# Nanobody mutations against a Propionibacteriaceae glyoxalase

A tryptophan set in a β-strand is the most distinctive residue of the surface examined here. The target is a glyoxalase from Propionibacteriaceae, and the binder is a nanobody (VHH).

Target sequence: MRISMTFDCADARAQARFWATALDYEEAPPPEGWTNWDDWLRDNDVPETEWNDGAWLRDPEGVRPAISFLKVPEPKTAKNRIHIDLQVSGGRHLADPEGNEFCVA

Starting binder sequence: QVQLQESGGGLVQAGGSLRLSCTTSGFTLLYFNQSWFRQAPGEEREFVGAIGFIDGNTDYADSVKGRFTISRDNAKNTFYLQMNSLKTEDTAVYYCAKNRSFGSIDNPGDVEYWGQGTQVTVSS

Predicted complex (target, then binder):
């Protein structure tokens, strides 16, 4: 069994950049035959206004779950019912660029 | 707002062809799985076929395989069901659906949003 996570968001690429740094994840590669996501999206006739509406991260070691970020029209209106805890020395309550709460412990 | 609206349904003779369209808004087709289901009177919705996010792999119910084809036009935010060699058993209300990007494509419970449905009637 494999686990993956999806963040519903307003700006998928901005969210992915934040979480890639926070988790030390990397961008998942585009489908075989392309070197970057923009070229793949262009070749599939996706309007440029939608190119930032999806982003995909992977663990470089292949151990931790893949993470997807997908634009949705609904804004965040309440506290998260699930949060991520990053285990480090000392702890803090933080929020990502779209206000999803998480802890660094 | 995510919206899906089917069009192209109607009356067709057995052996004929029909193309259904699902016009969408509020999401990018390529980032999600999409599917078609159908429902005959008194029956549950049954899976017809699906197209996978990103890679575009398709899967079809055995009853329609070889006769029906799903495709997408990302520039128009529209996906299609091409139905060929229609049979009276294909008579149903057809629904387009948006699935999540990693869910099962053949289970109605994994559909995130449904269209309103369009009637297809195949006469003998």
């Amino acid at each position: 069994m494999r686990i993956s996570m999806t963040f519903d968001c307003a700006d998928a690429r901005a969210q992915a950049r934040f979480w890639a740094t926070a988790l030390d994840y990397e961008e998942a590669p585009p489908p075989e035959g392309w070197t970057n996501w923009d070229d793949w999206l262009r070749d599939n006739d996706v309007p440029e206004t939608e190119w930032n509406d999806g982003a995909w991260l992977r663990d470089p070691e292949g151990v931790r779950p893949a993470i997807s970020f997908l634009k949705v029209p609904e804004p965040k209106t309440a506290k998260n019912r699930i949060h991520i805890d990053l285990q480090v020395s000392g702890g803090r309550h933080l929020a990502d660029p779209e206000g999803n709460e998480f802890c660094v412990a | 707002q995510v919206q899906l609206q089917e069009s192209g349904g109607g009356l067709v003779q057995a052996g004929g062809s029909l193309r259904l369209s699902c016009t969408t808004s509020g999401f990018t087709l390529l980032y999600f799985n999409q599917s078609w289901f159908r429902q005959a009177p008194g029956e549950e919705r049954e899976f017809v076929g699906a197209i996978g996010f990103i890679d575009g792999n398709t899967d079809y119910a055995d009853s329609v395989k070889g006769r029906f084809t799903i495709s997408r036009d990302n520039a128009k935010n529209t996906f299609y069901l091409q139905m060929n060699s229609l049979k009276t058993e294909d008579t149903a209300v057809y629904y387009c659906a948006k699935n999540r990007s990693f869910g099962s494509i053949d289970n109605p419970g994994d559909v995130e949003y449904w269209g309103q449905g369009t009637q297809v009637t195949v006469s003998s």

All structures and changes in binding are computed predictions, not laboratory measurements. Residues are numbered sequentially along each chain rather than by an antibody scheme. Each step applies several mutations to the reference, meaning the best design so far, and is compared with it. The first reference is the starting binder, which cannot be placed on the target with confidence.

Step 1. For Gly26Val/Thr28Ile/Ile54Ala, the predicted outcome is a loss of affinity. The mutations add hydrophobic bulk to CDR1 and remove some from CDR2. Neither this variant nor the starting binder has a reliable pose, so contacts cannot explain the loss. The starting binder remains the reference.

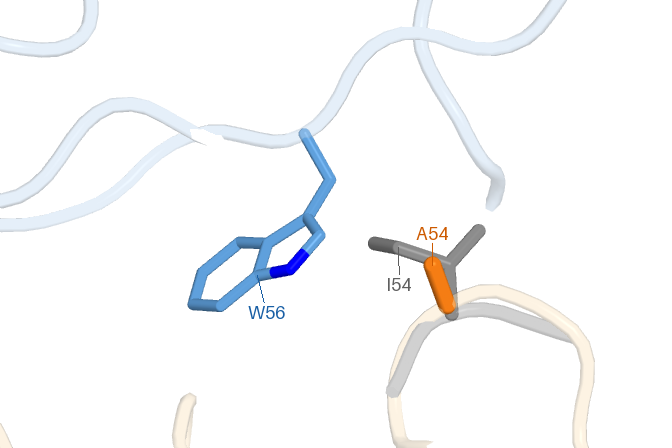
Ile54Ala near target Trp56, with the old binder laid onto the new pose, the old side chain in gray, the new one in orange and the target in blue. These views use one predicted model apiece and draw its polar contacts as dashes; only those that persist from model to model count as bonds in the text.

Step 2. Following Tyr31Phe/Phe32His/Ile54Leu, the nanobody is predicted to bind much more strongly, and a defined pose appears. In CDR1, Phe31 packs against target Leu41, Asp53, Gly54 and Trp56, while His32 rests on target Leu70. In CDR2, Leu54 meets target Trp37, Trp40 and Trp56. A phenyl ring and a leucine plausibly suit this largely nonpolar surface, although no mutation can be credited alone. All three are carried forward in the new reference.

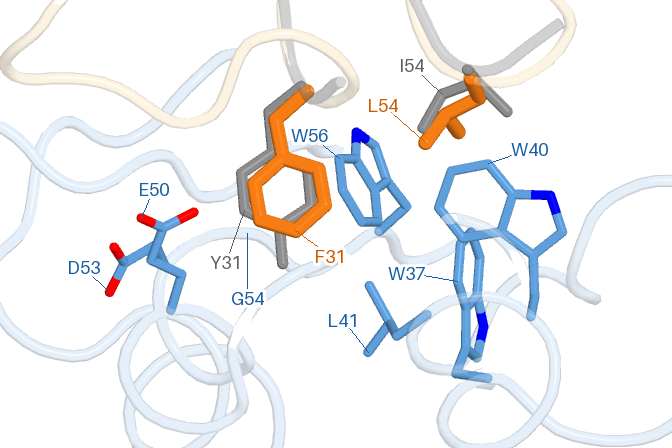
Tyr31Phe and Ile54Leu with target Trp37, Trp40, Leu41 and Trp56.

Step 3. Leu30Val/Ser101Pro/Phe102Asn/Ile105Thr probably gives a much better binder, according to the prediction. Binder Val30 keeps the leucine's contact with target Trp40 and exchanges target Asn44 for Val46, a more hydrophobic partner. In CDR3, Pro101 reaches target Leu70, whereas serine had no stable contact, and its ring may also stiffen the loop. Binder Asn102 only grazes target Ser4 and Thr6, as phenylalanine did, and position 105 still has no lasting contact. Elsewhere, binder Val2 and Thr28 gain packing against target Pro73 and Glu50, respectively. Binder Leu54 trades target Trp56 for Pro31, and binder Asn74 loses a hydrogen bond to the backbone of target Asp45. All four mutations enter the reference, with their separate contributions unresolved.

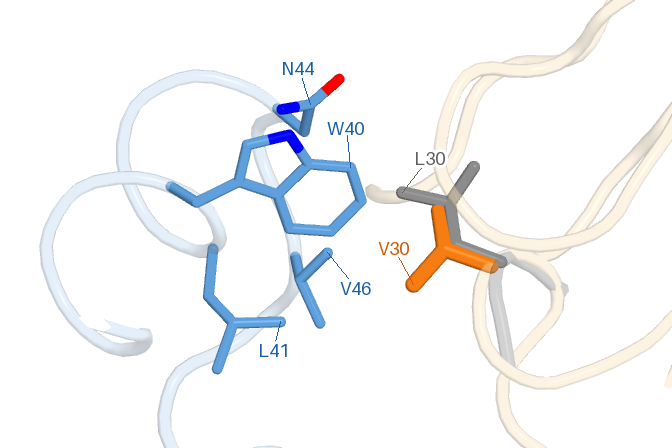
Leu30Val with target Trp40, Leu41, Asn44 and Val46.

Step 4. Asp55Ser/Asn99Ile/Thr105Val/Asn107Asp likely leaves modelled complex formation about the same. Binder Asp55 lies at the edge of the interface, brushing target Pro31 and Trp40, and serine brushes only the latter. The three CDR3 positions make no persistent target contact before or after, which may explain the neutral result. The mutations are not retained.

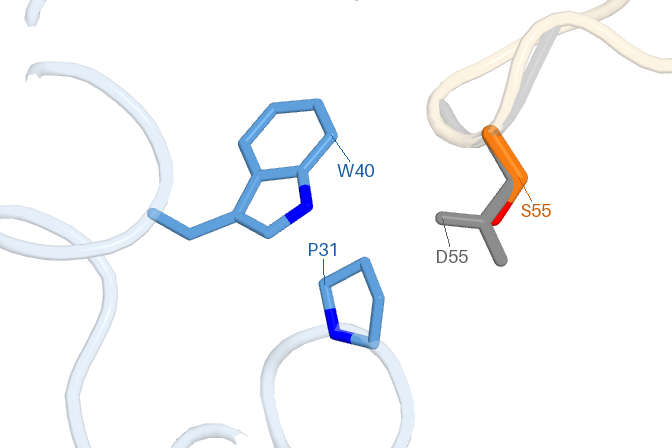
Asp55Ser beside target Pro31 and Trp40.

Step 5. For Gly26Ser/Phe31Ser/Asp55Asn/Pro101Leu, the computed outcome is a large loss of affinity, with no dependable pose. A small, polar serine is unlikely to replace the ring of binder Phe31 against target Leu41 and Trp56. The proline that rests on target Leu70 is removed at the same time, so the cause is not isolated. The reference is unchanged.

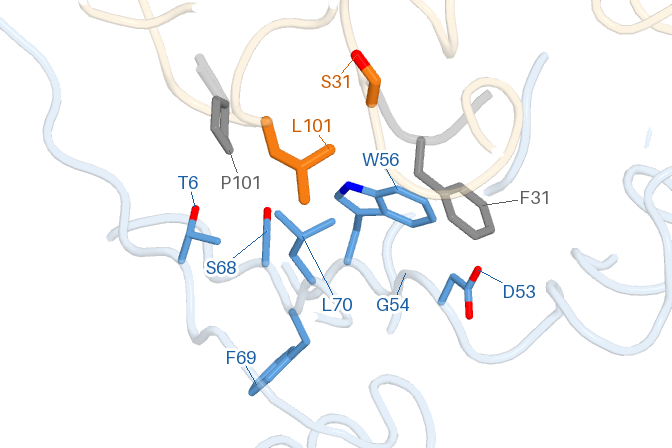
Phe31Ser and Pro101Leu with target Gly54, Trp56 and Leu70.

Step 6. Following Phe31Tyr/Phe53Tyr/Asp55Glu, the nanobody is expected to bind more weakly. Binder Tyr31 keeps the phenylalanine's packing and adds hydrogen bonds to the backbone of target Glu50 and Trp51, while binder Glu55 settles against target Pro31. However, binder Tyr53 only skims target Trp56, where phenylalanine packed. Binder Leu54 shifts from target Pro31 to Trp56, and binder Asn77 loses its hydrogen bond to target Glu50. The new bonds apparently fail to offset these rearrangements, and the variant is dropped.

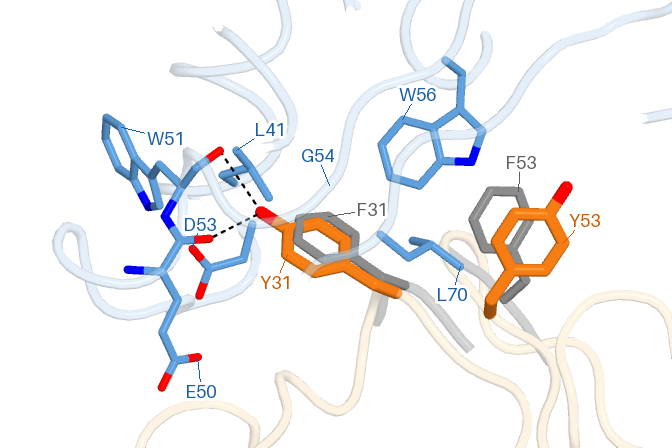
Phe31Tyr and Phe53Tyr with target Leu41, Glu50, Trp51 and Trp56.

Step 7. Phe31Arg/Phe53Leu/Leu54Ile is modelled as a probably much poorer binder, and its position on the target is uncertain. All three original side chains lie against the target's tryptophans. Arginine brings a charge that may be costly to bury there, while the CDR2 mutations remove a ring and reshape an aliphatic contact. The reference stands.

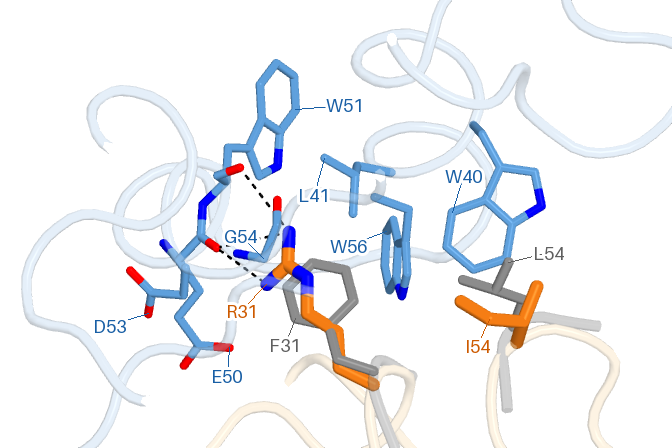
Phe31Arg and Leu54Ile with target Trp40, Leu41, Asp53 and Trp56.

Step 8. Thr28Ser/His32Val/Asn102His/Tyr113Gly is predicted to strongly disfavor complex formation, although most contacts persist. Binder Ser28 retains both packing and hydrogen bonding with target Glu50, binder Val32 still meets target Leu70, and binder His102 now packs against target Ser4. Binder position 113 loses a marginal contact with target Glu74, and binder Leu54 moves from target Pro31 to Trp56. These modest differences do not explain so large a loss. None of the mutations is kept.

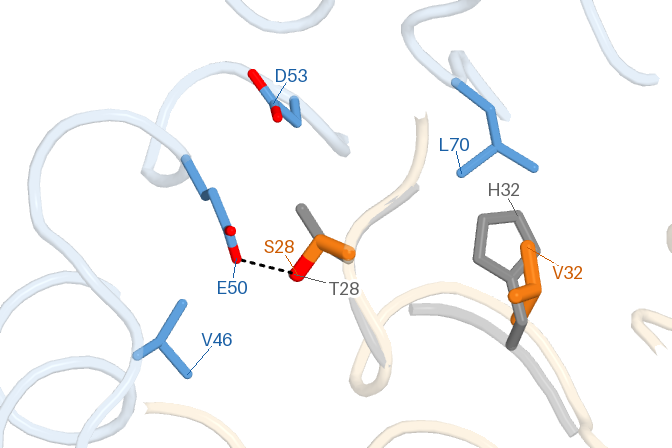
Thr28Ser and His32Val with target Val46, Glu50, Asp53 and Leu70.

Step 9. For Gly26Met/Thr28Val/Pro101Ala/Tyr113Thr, the prediction is a steep fall in affinity, without a reliable pose. Valine resembles binder Thr28 in shape but lacks a hydroxyl to offer target Glu50. Alanine has less surface than binder Pro101 for target Leu70 and constrains the backbone less. Either change could contribute, as could the two peripheral mutations, and the variant is set aside.

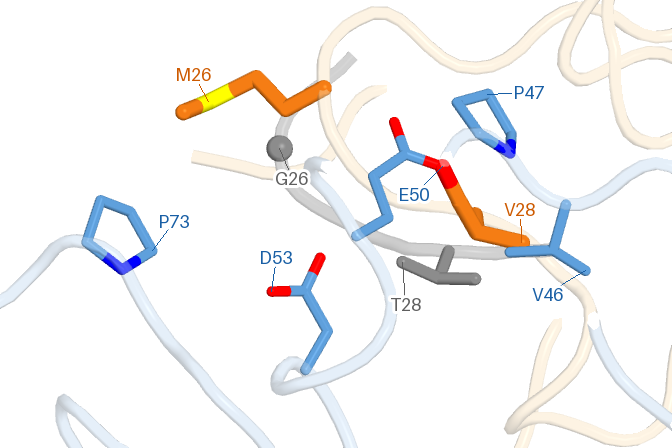
Thr28Val and Gly26Met with target Pro47, Glu50 and Pro73.

Step 10. Following Phe31Leu/Asp55Glu/Pro101Asn, computed binding is much weaker. Binder Leu31 holds target Asp53, Gly54 and Trp56 but exchanges Leu41 for Leu70. Binder Asn101 only grazes target Leu70 and Thr6, and binder His32 loses its packing on that leucine. The hydrogen bond from binder Thr28 to target Glu50 disappears, as does the packing of binder Val2 on target Pro73. New contacts, including binder Glu55 with target Pro31, seem insufficient to compensate. The reference is retained.

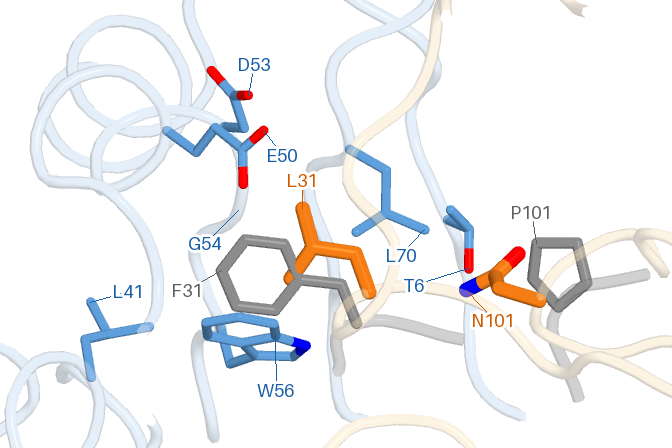
Phe31Leu and Pro101Asn with target Thr6, Leu41, Trp56 and Leu70.

Step 11. Thr28Ala/Phe31Leu/Leu54Thr/Asn102Asp probably yields a far worse binder in the model, with no well-defined placement. The binder gives up the hydroxyl near target Glu50, the ring on target Trp56 and the leucine against target Trp37 and Trp40. Disturbing these neighboring contacts together may account for the result, and the mutations are discarded.

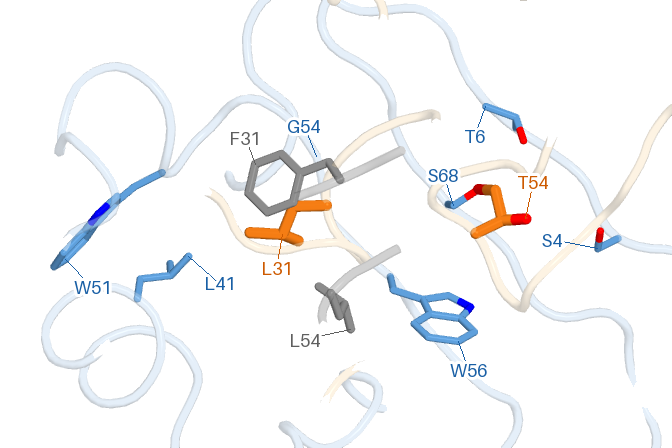
Phe31Leu and Leu54Thr with target Leu41, Trp51, Gly54 and Trp56.

Step 12. Thr28Met/Phe31Gln/Phe53Ile likely disfavors complex formation by a wide predicted margin, and the pose is unresolved. Both binder rings that contact target Trp56 are replaced, one by a polar amide. Methionine is also a poor substitute for threonine as a hydrogen-bond partner of target Glu50. These causes are plausible but cannot be separated. The reference does not change.

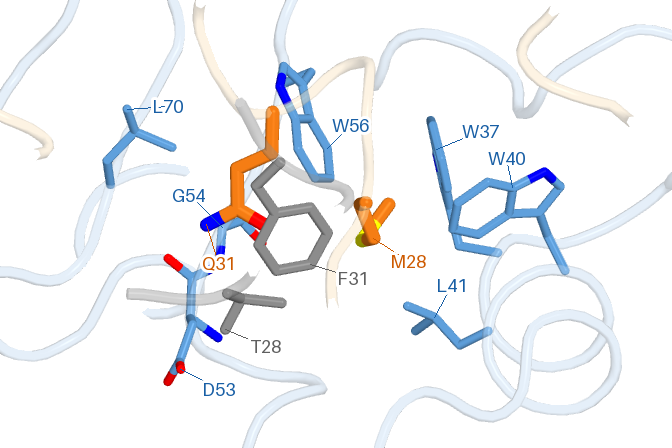
Phe31Gln and Thr28Met with target Leu41, Asp53, Gly54 and Trp56.

Step 13. For Phe31Leu/Leu54Met/Asp55Trp/Asn102Ser, the expected outcome is a large loss of affinity, and no trustworthy pose emerges. Binder Leu31 is compatible with a defined pose in step 10, so the accompanying mutations probably matter too. A longer methionine and a bulky tryptophan may crowd CDR2 where it meets target Pro31 and Trp40. The variant is not carried forward.

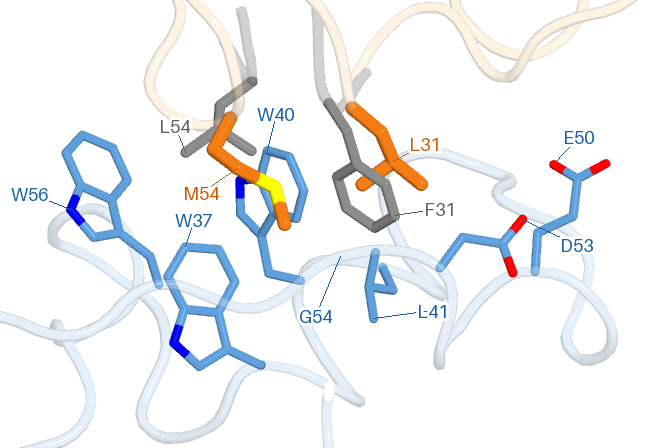
Phe31Leu and Leu54Met with target Trp37, Trp40, Leu41 and Trp56.

Step 14. Following Thr28Lys/Phe53Met/Asp55Phe/Asn102Gln, the nanobody is predicted to bind far more weakly and cannot be placed reliably. Lysine could in principle pair with target Glu50, but may be too long for the space that threonine occupies. The binder also loses the Phe53 ring from target Trp56. Keeping binder Phe31 is evidently not enough to preserve the pose, and the reference stays as it is.

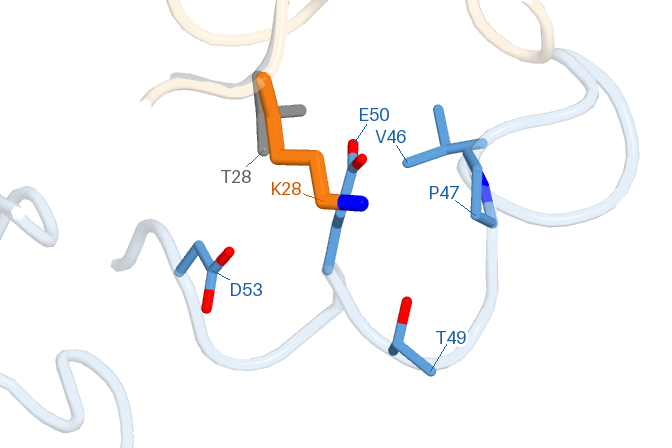
Thr28Lys, with the variant laid onto the earlier design's pose, near target Val46, Glu50 and Asp53.

Step 15. Val30Phe/Phe31Val/Asn102Tyr probably makes a much weaker binder, as computed, with no settled pose. The CDR1 mutations reverse the order of a small side chain and a large one. Phenylalanine may be too bulky beside target Trp40 and Val46, and valine too short to span target Leu41 and Trp56. The effect of binder Tyr102 is unknown, and all three are dropped.

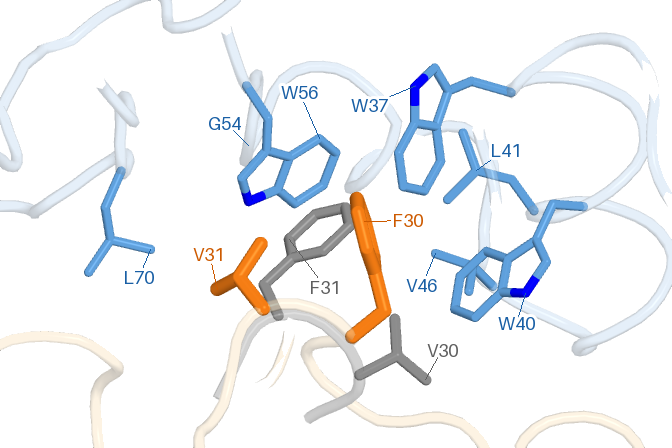
Val30Phe and Phe31Val with target Trp40, Leu41, Val46 and Trp56.

Step 16. His32Ile/Phe53Ile/Asp55Leu is expected to disfavor complex formation heavily. Binder Ile32 keeps the contact with target Leu70, binder Leu55 packs against target Pro31, and binder Tyr113 gains a hydrogen bond to target Glu74. Binder Ile53, however, has no steady contact where phenylalanine lay on target Trp56. This suggests that the aromatic contact matters, although replacing binder His32 may also carry a cost. The reference holds.

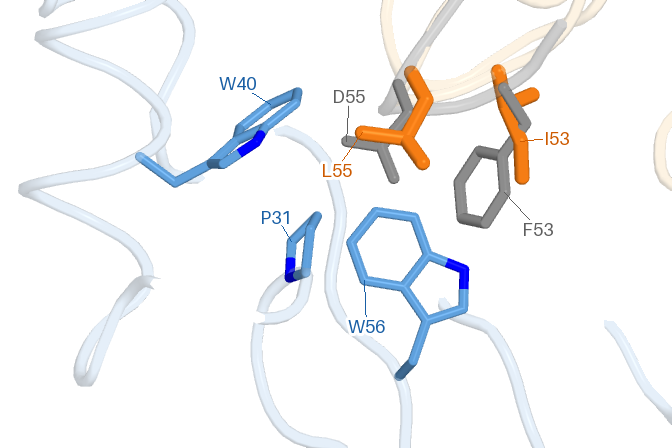
Asp55Leu and Phe53Ile with target Pro31, Trp40 and Trp56.

Step 17. For Phe53Tyr/Leu54Val/Asp55Ala/Asn102Pro, the predicted outcome is lower affinity. Binder Tyr53 stays on target Trp56, and binder Val54 adds that residue to the leucine's partners. Binder positions 55 and 102 lose only faint contacts, while binder Tyr113 gains a hydrogen bond to target Glu74. The contacts offer no clear reason for the decline, and the variant is not adopted.

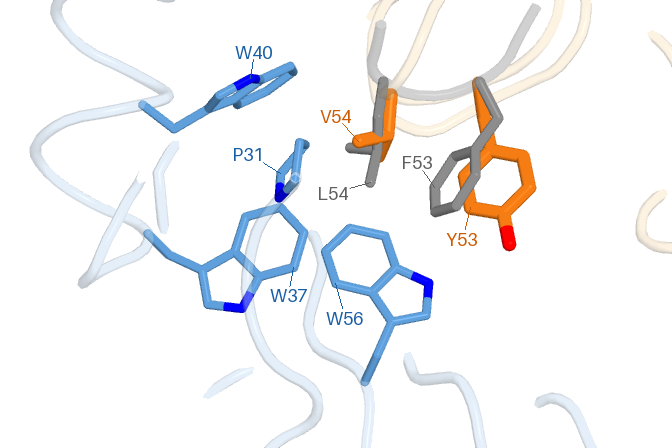
Leu54Val and Phe53Tyr with target Pro31, Trp37, Trp40 and Trp56.

The best design overall is the reference established in step 3, which carries Leu30Val/Tyr31Phe/Phe32His/Ile54Leu/Ser101Pro/Phe102Asn/Ile105Thr. Its interface is modelled with confidence, and its predicted binding is far better than that of the starting binder.

Final binder sequence: QVQLQESGGGLVQAGGSLRLSCTTSGFTLVFHNQSWFRQAPGEEREFVGAIGFLDGNTDYADSVKGRFTISRDNAKNTFYLQMNSLKTEDTAVYYCAKNRPNGSTDNPGDVEYWGQGTQVTVSS

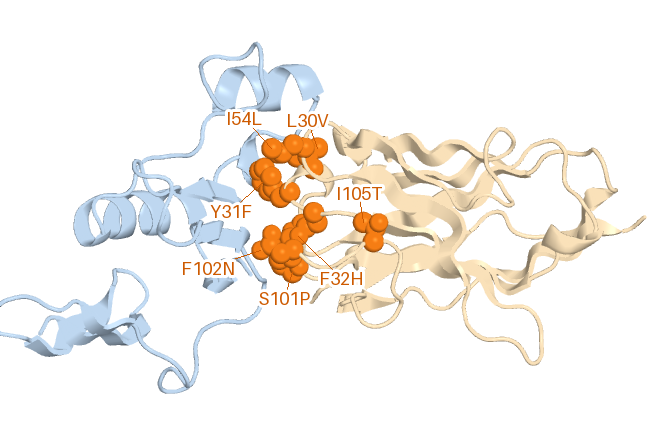
The whole final complex, with the target in pale blue, the binder in pale orange and the side chains that differ from the start as orange spheres.

The predictions favor a binder that covers the target's tryptophan-rich surface with nonpolar side chains of suitable size. At the center, they favor phenylalanine at binder position 31, against target Leu41, Asp53, Gly54 and Trp56, and another phenylalanine at binder position 53, also on Trp56. Aliphatic residues flank these rings: binder Val30 lies on target Trp40 and Val46, and binder Leu54 on target Pro31, Trp37 and Trp40. Binder His32 and Pro101 together cover target Leu70.

At the rim, the favored design uses short polar side chains. Binder Thr28 and framework Asn77 hydrogen-bond to target Glu50, while binder Asn74 and the backbone of binder Ala75 bond to the backbone of target Asn44 and Asp45, respectively. Binder Val2 adds a nonpolar contact with target Pro73.

The predictions disfavor designs with nonaromatic residues at binder position 31 or 53 and, less severely, those with tyrosine there. Every variant that replaces binder Thr28, His32, Leu54 or Pro101 also fares worse, and added hydrogen bonds do not guarantee a gain. Binder positions 55, 99, 105 and 107 tolerate the one set of mutations confined to them. Because every step changes several residues, these preferences are inferences from combinations rather than effects established for single positions.